User: The target is a WbqC family protein from a Flavobacteriales bacterium, with this sequence: MNSIVATLPYGGSITLWAYMVQATHVILEKHDHYQKQTQRNRLYIHGANGKLLLSIPVKHLGKEGHQHYKDVQIDNSFSWQGQHWKSLEAAYRSSPYFEFYEDEIEFIFQKRFTNLYAFNNTFFKIIQGLLGVSFELSFTQSYDKEVGHHDIRPQQEVKSNPTVAEVSYTQVFADKHGFIPNLSVLDLLFNKGPESLYLLRNCSLSK

The starting nanobody, numbered sequentially along its chain, is: QVQLQESGGGLVQAGGSLRLSCAASGNISKFNLMGWYRQAPGKEREFVAAILNSGKGPYADSVKGRFTISRDNAKNTVYLQMNSLKPEDTAVYYCASEGFLYWGQGTQVTVSS

Computed backbone of the complex, before any changes:
Amino acid sequence: MNSIVATLPYGGSITLWAYMVQATHVILEKHDHYQKQTQRNRLYIHGANGKLLLSIPVKHLGKEGHQHYKDVQIDNSFSWQGQHWKSLEAAYRSSPYFEFYEDEIEFIFQKRFTNLYAFNNTFFKIIQGLLGVSFELSFTQSYDKEVGHHDIRPQQEVKSNPTVAEVSYTQVFADKHGFIPNLSVLDLLFNKGPESLYLLRNCSLSK
Amino acid sequence: QVQLQESGGGLVQAGGSLRLSCAASGNISKFNLMGWYRQAPGKEREFVAAILNSGKGPYADSVKGRFTISRDNAKNTVYLQMNSLKPEDTAVYYCASEGFLYWGQGTQVTVSS
């Protein structure tokens, strides 16, 4: 059995999904503290002008204390769901597979969420379903710095030198900007569709 | 574990039709994505069609407009309706779930001139 521990992301990078689909058991961290400028509220896509960051706005603590990631509230005073969906549509409508996945992905950008972890968990399950992958999924019961499983969480931190999955495919705007590696798994899904899982399972994860 | 069994293959003349079925031993509603792949002798296995629980799914360019994939989750069955068959459609057709992790033994489709 191959088990990994990972931080629950906004969408998730190709590299993270490669780790997860090559594992048999994925354990999502639920008791970590929220860290700004991480995959927890950020994902990257390949827009017409190159690499584009989509960032979920979150409510700030009144004090500089740490808050648990599972308790973070989304700042819905911003129209972020509409803006993120518009960005995804603009980036990927001309891709081979966008039209087949758009209704299910658009769904999460139309449903109101107040809790960041709940939004990300729902999005994770949608992406899992679109990839068609089965793995055992569970959540940590407490935060432990050292775990008995393959720990991906350090690679998801701000100051990391992450492994990058070696996945090659044609991107919509690659003729303008070249290939941009390790974007959101949505970039792979919209460009490769049903072949995405195969590519993730068979790619090299070196570091 | 889920087992997949394809049926409905056979010999057909060009321009004809066949309907392939894929019966599963378990509940296929757990697999949001189901699909059909094919492999001709001496060639790599290639994607044909896939279908989500929503009923939507992409097709390979070579089969668009001629093939229709469908699923009946209550009967644990996936279908591939193949119309206007061409000799280049000759292959073993495999039903698959979860990409390539689970699939059947295949059913032979032979299209004669």

Expert: Every structure and binding outcome here is a computed prediction, and none comes from an experiment.

User: What happens with L52Y and G99L together in the nanobody?

Expert: L52, in CDR2, packs against the target's L130, while G99, in CDR3, only grazes the target's G132 and L197. The variant is predicted to bind worse than the starting design, and no reliable binding pose emerges. Both changes add bulk, so crowding is plausible, but either could be responsible.

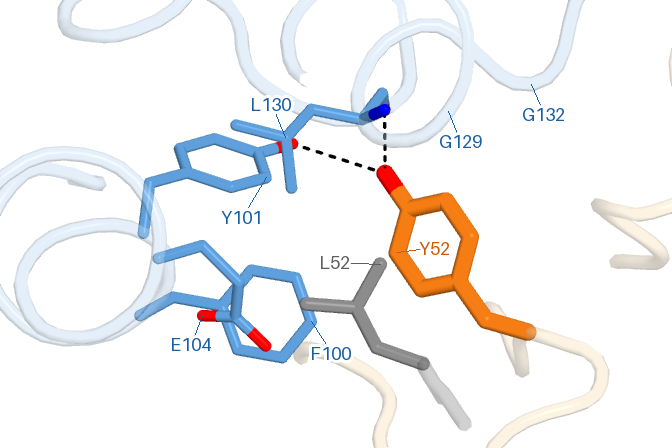
L52Y is shown near the target's F100, L130 and G129, with the old side chain gray, the new one orange and target residues blue. Throughout, dashed lines are the polar contacts of just the one model drawn; only those that persist from model to model count as bonds in the text.

User: How about N32S with K56N?

Expert: N32, in CDR1, rests on the target's G129 and hydrogen bonds to its backbone. K56, in CDR2, forms a salt bridge with the target's D103. This pair is predicted to bind worse, with no dependable pose. Serine may be too short to reach the backbone, and neutral asparagine cannot replace lysine's charge.

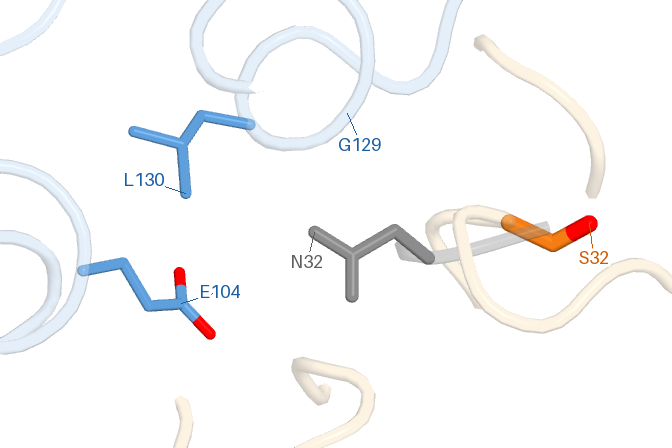
N32S is laid onto the earlier design's pose, near the target's E104, G129 and L130.

User: And N32D with L101M?

Expert: N32 supplies that bond to the target's G129, and L101, in CDR3, lies against the target's R201. Predicted binding is worse, and the pose is uncertain. Aspartate resembles asparagine in shape but cannot donate a hydrogen bond, which could matter beside a backbone carbonyl. The methionine may also contribute.

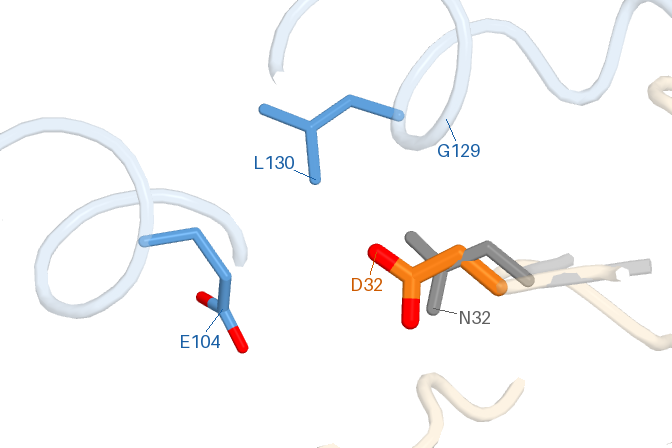
N32D is shown beside the target's G129, L130 and E104.

User: What does L52K do by itself?

Expert: It replaces the leucine that meets the target's L130. The variant is predicted to bind worse and finds no convincing pose. With only one change, the loss belongs to position 52, where a charged side chain probably suits the hydrophobic contact poorly.

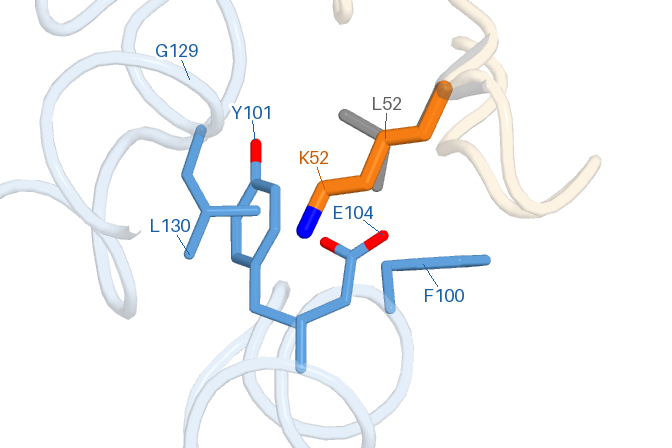
L52K is overlaid on the earlier design's pose, near the target's F100, E104 and L130.

User: What if CDR1 takes N32Y and L33F?

Expert: N32 bonds to the target's G129, and L33 packs on the target's G132 in the following loop. The prediction is worse binding, without a trustworthy pose. Target glycines let the nanobody come close to the backbone, so there may be too little room for rings.

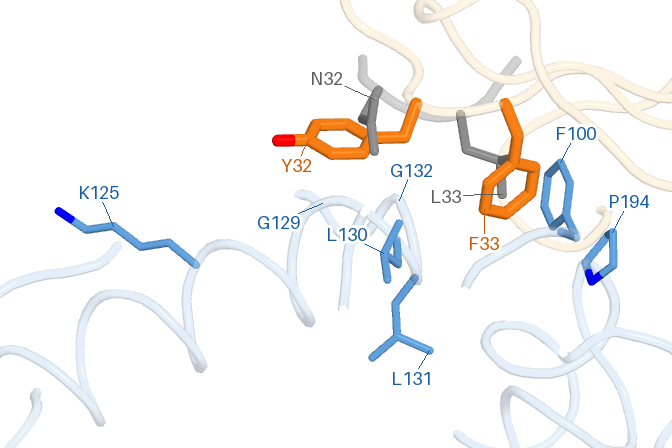
N32Y and L33F are shown near the target's G129, L130, G132 and P194.

User: How does the nanobody fare with F100E and L101M?

Expert: These CDR3 neighbors lie along one target helix, the nanobody's F100 on Y198 and its L101 on R201. The variant is predicted to bind worse, and its placement is unresolved. Glutamate might be repelled by the target's nearby E195. However, L101M appears in an earlier weaker variant too, so the cause stays open.

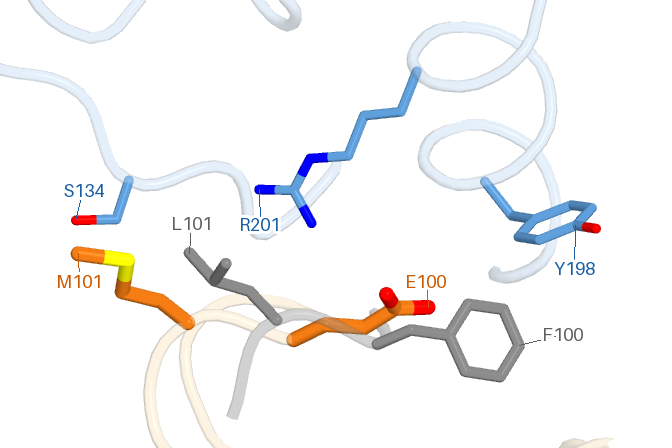
F100E and L101M are shown with the target's S134, Y198 and R201.

User: What about L52W alone?

Expert: The leucine on the target's L130 becomes the largest aromatic residue. This too is predicted to bind worse, with no reliable pose. Tryptophan is largely hydrophobic, so the result suggests that size and shape matter here as well.

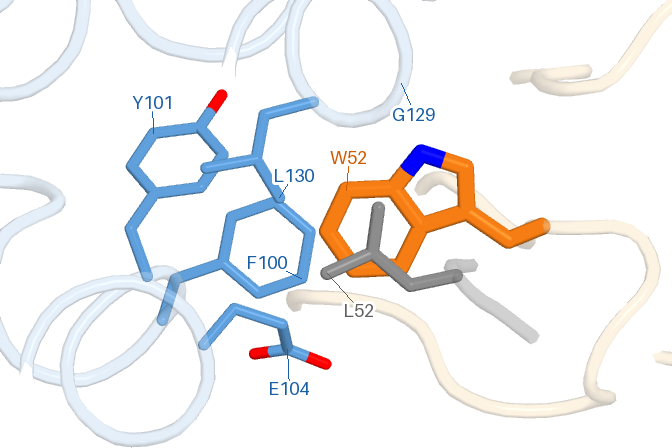
L52W is shown among the target's F100, Y101 and L130.

User: What comes of M34I with F100R?

Expert: The nanobody's M34, in CDR1, has no lasting contact with the target, and its F100 packs on the target's Y198. This variant is predicted to bind far better and becomes the best design so far, so both changes carry forward.

R100 keeps the contact with Y198, and also packs against the target's E195 and forms a salt bridge with it. The nanobody's Y37 gains a hydrogen bond to E195 too. Pairing with that acidic residue is a plausible source of the gain. I34 still has no steady target contact, but an indirect effect cannot be excluded.

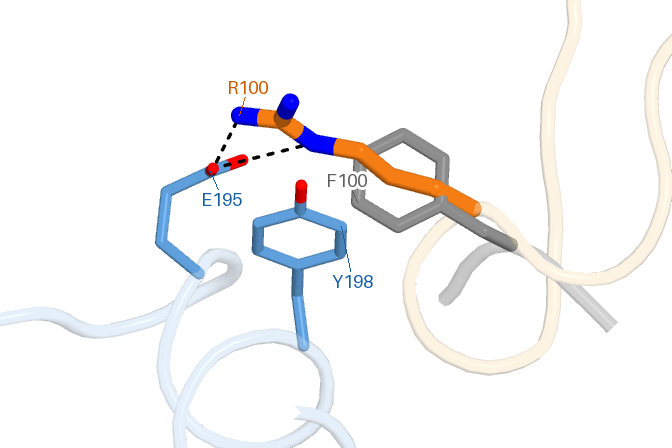
F100R is shown with the target's E195 and Y198.

User: From that design, what do S54D and P58Y do?

Expert: Both are in CDR2. S54 hydrogen bonds to the target's E104, and P58 nestles against the target's Y97, F100 and P194. The variant is predicted to bind far worse than the best design so far.

The nanobody adopts a different pose, with D54 close to the like charge of the target's E99. Y58 still touches Y97 and F100 but loses P194. Charge repulsion and an oversized ring could each play a part.

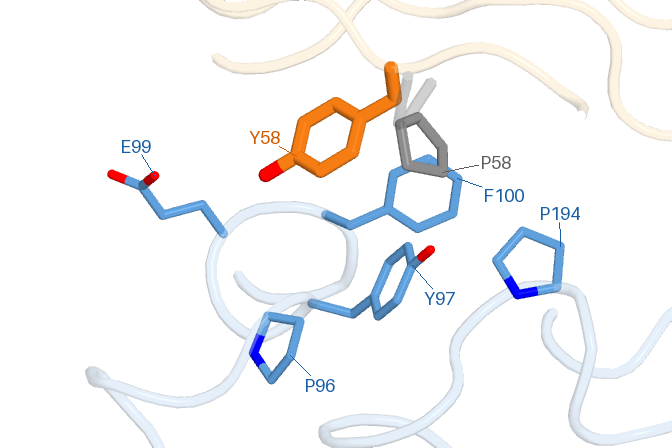
P58Y is shown near the target's Y97, E99, F100 and P194.

User: And G99A with R100K in CDR3?

Expert: The nanobody's G99 brushes the target's L197, Y198 and R201, while R100 packs on Y198 and pairs with E195. Predicted binding is far worse, with no dependable pose. Lysine keeps the positive charge, so charge alone does not secure the fit. Both variants that replace G99 fare worse, hinting that the loop needs glycine's small size or flexibility, though neither isolates it.

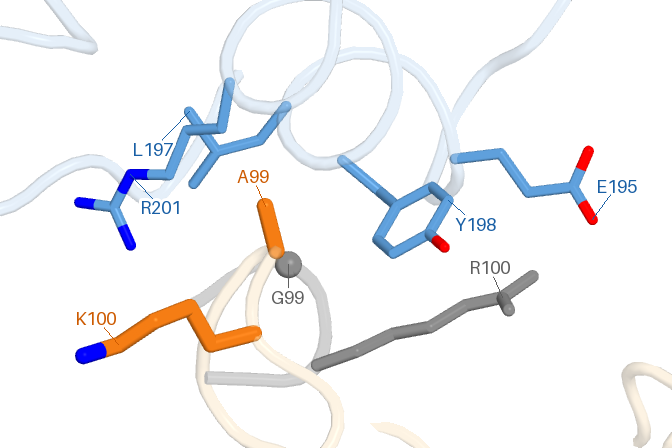
G99A and R100K are shown beside the target's E195, L197, Y198 and R201.

User: What does the single change L52F give?

Expert: In the best design so far, L52 touches both F100 and L130 of the target. The variant is predicted to bind far worse, and no clear pose is found. Phenylalanine is fully hydrophobic, so the likely problem is a flat, rigid ring in a space that suits a branched leucine.

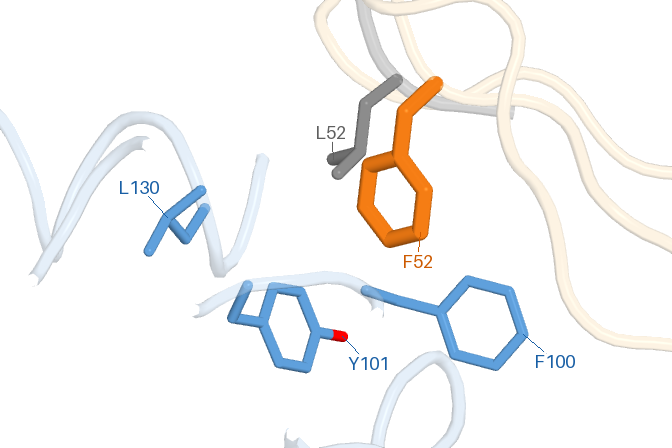
L52F is shown with the target's F100, Y101 and L130.

User: How do G57L and P58L fare together?

Expert: In CDR2, G57 only skims the target's F100, and P58 packs on the target's Y97, F100 and P194. This pair is predicted to bind worse.

L57 makes no steady contact. L58 keeps Y97 and F100 but loses P194, and the nanobody's A50 loses P194 as well. A longer side chain at 58 may hold CDR2 away from that proline, although removing the glycine could also reshape the loop.

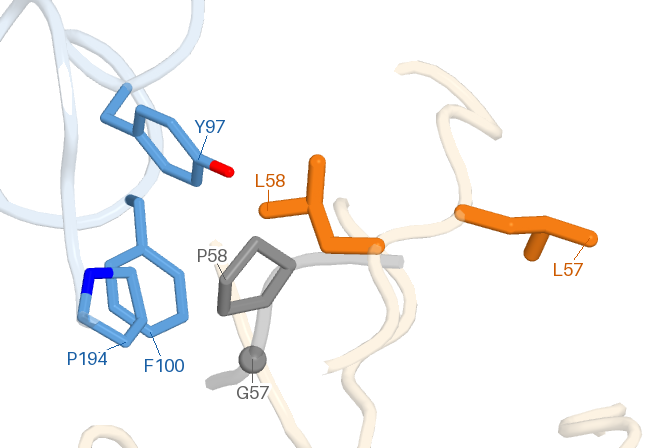
G57L and P58L are shown near the target's Y97, F100 and P194.

User: What about E98L with R100M?

Expert: E98, in CDR3, packs on the target's V133 and S134 and hydrogen bonds to the side chain and backbone of S134. It also holds the target's R201 through a salt bridge and a backbone hydrogen bond. R100 pairs with the target's E195 and rests on Y198.

The variant is predicted to bind far worse and has no credible pose. Neither new side chain can form a salt bridge. Losing E98's polar network is a likely cause, though the changes are not separated.

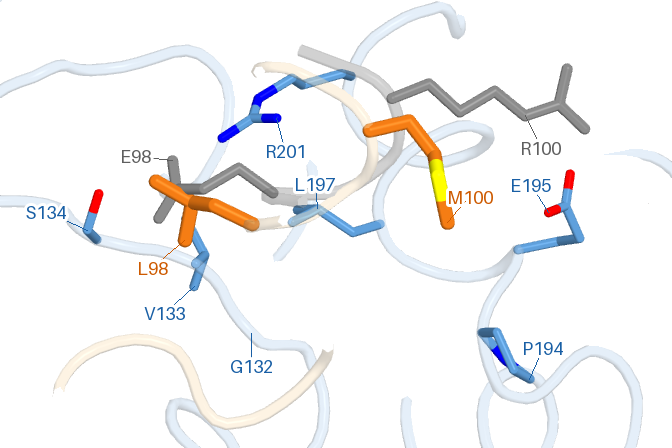
E98L and R100M are laid onto the earlier design's pose, near the target's V133, S134, E195 and R201.

User: What happens with F31I alone?

Expert: F31, in CDR1, makes no steady contact with the target. The variant is predicted to bind better, and it becomes the best design so far, keeping I34 and R100. I31 makes no steady contact either, so the contacts do not explain the gain.

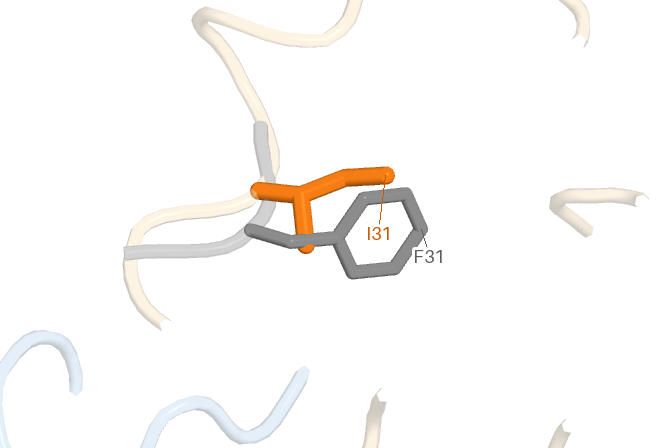
F31I is shown with no target residue close enough to be drawn.

User: On that design, what do N32S and P58Y do together?

Expert: N32 bonds to the backbone of the target's G129, and P58 sits against the target's Y97, F100 and P194. The prediction is far worse binding, with the pose uncertain. Each change also appears in an earlier weaker variant, consistent with a preference for asparagine at 32 and limited room at 58, but neither is tested alone.

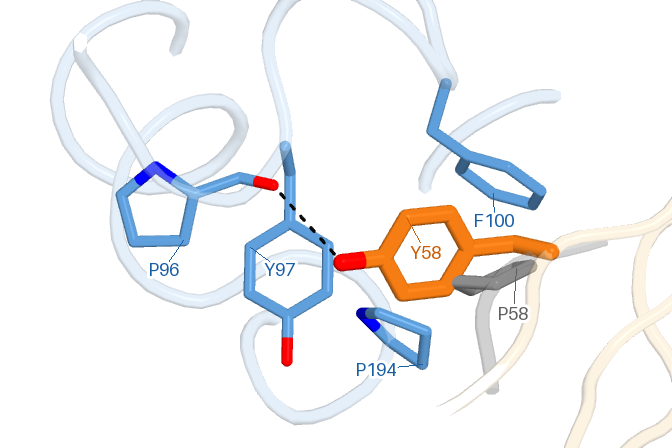
P58Y is shown with the target's P96, Y97, F100 and P194.

User: And P58A with R100G?

Expert: P58 contacts the target's Y97, F100 and P194, while R100 makes the salt bridge to the target's E195 and packs on Y198. This variant is predicted to bind far better, and both changes carry forward in the best design so far.

A58 keeps all of proline's partners, whereas G100 has no steady contact. The nanobody's L33 now also packs on the target's F100, and its framework residue F47 on E195. The hydrogen bonds from its Y37 to E195 and its S54 to E104 disappear.

The salt bridge at position 100 is therefore dispensable in this setting. Smaller residues may let the hydrophobic surfaces settle together more closely, but neither change can take the credit alone.

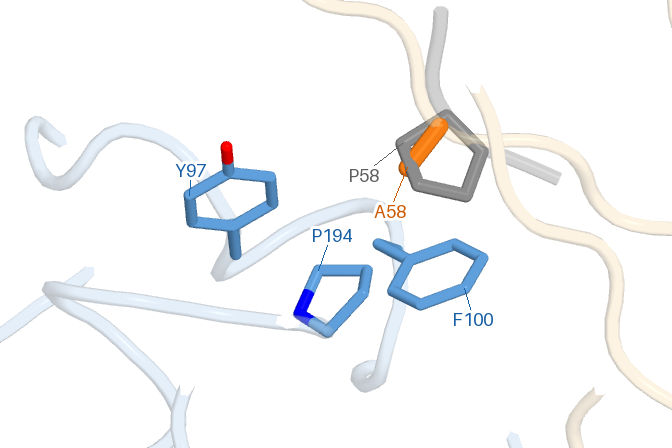
P58A is shown against the target's Y97, F100 and P194.

User: What about L33D with L52H?

Expert: L33 now packs on the target's F100, G132 and P194, and L52 on the target's F100 and L130. The variant is predicted to bind far worse, with no reliable pose. Putting a charge and a polar ring into this hydrophobic cluster probably disrupts its packing.

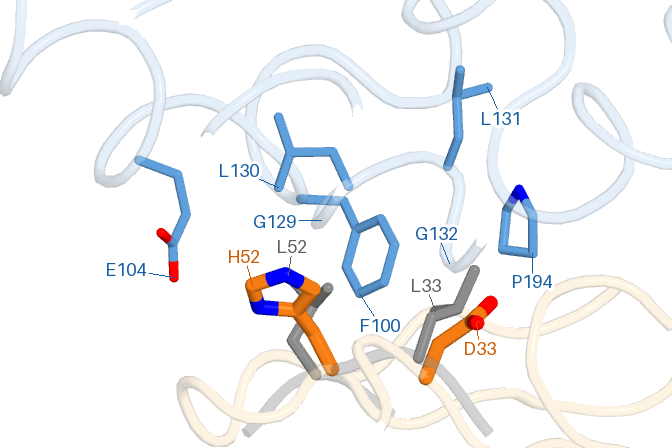
L33D and L52H are overlaid on the earlier design's pose, near the target's F100, L130, G132 and P194.

User: Which design is best overall?

Expert: It is the one carrying F31I, M34I, P58A and F100G, the last reached by way of arginine. It is predicted to bind far better than the starting design, with a confidently modelled interface. Its sequence is: QVQLQESGGGLVQAGGSLRLSCAASGNISKINLIGWYRQAPGKEREFVAAILNSGKGAYADSVKGRFTISRDNAKNTVYLQMNSLKPEDTAVYYCASEGGLYWGQGTQVTVSS

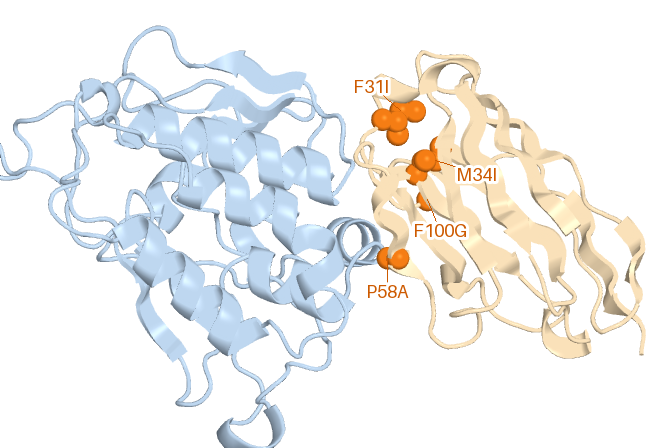
The whole final complex is shown with the target pale blue, the nanobody pale orange and the side chains that differ from the start as orange spheres.

User: What does this target want from a binder?

Expert: The predictions favor compact hydrophobic side chains against the target's Y97, F100, L130 and P194. The nanobody supplies L33, A50, L52 and A58, supported by the framework's F47. The evidence is clearest for leucine at 52, where lysine, tryptophan and phenylalanine each lower predicted binding on their own.

Around that patch, the predictions favor keeping the polar anchors: the nanobody's N32 on the backbone of G129, its K56 on D103 and the backbone of E99, and its E98 on S134 and R201. Its L101 also packs on R201. Support for these comes from modelled contacts and paired changes, so their individual importance is less certain.

Nanobody position 100 needs no target contact, since glycine there, together with A58, is favored over the salt-bridging arginine. Isoleucine is favored at 31 for reasons the contacts do not reveal. The predictions argue against rings at nanobody positions 32, 33 and 52, bulk at 58, replacing its G99, charges within the hydrophobic patch, and acidic side chains facing the target's E99 or E195.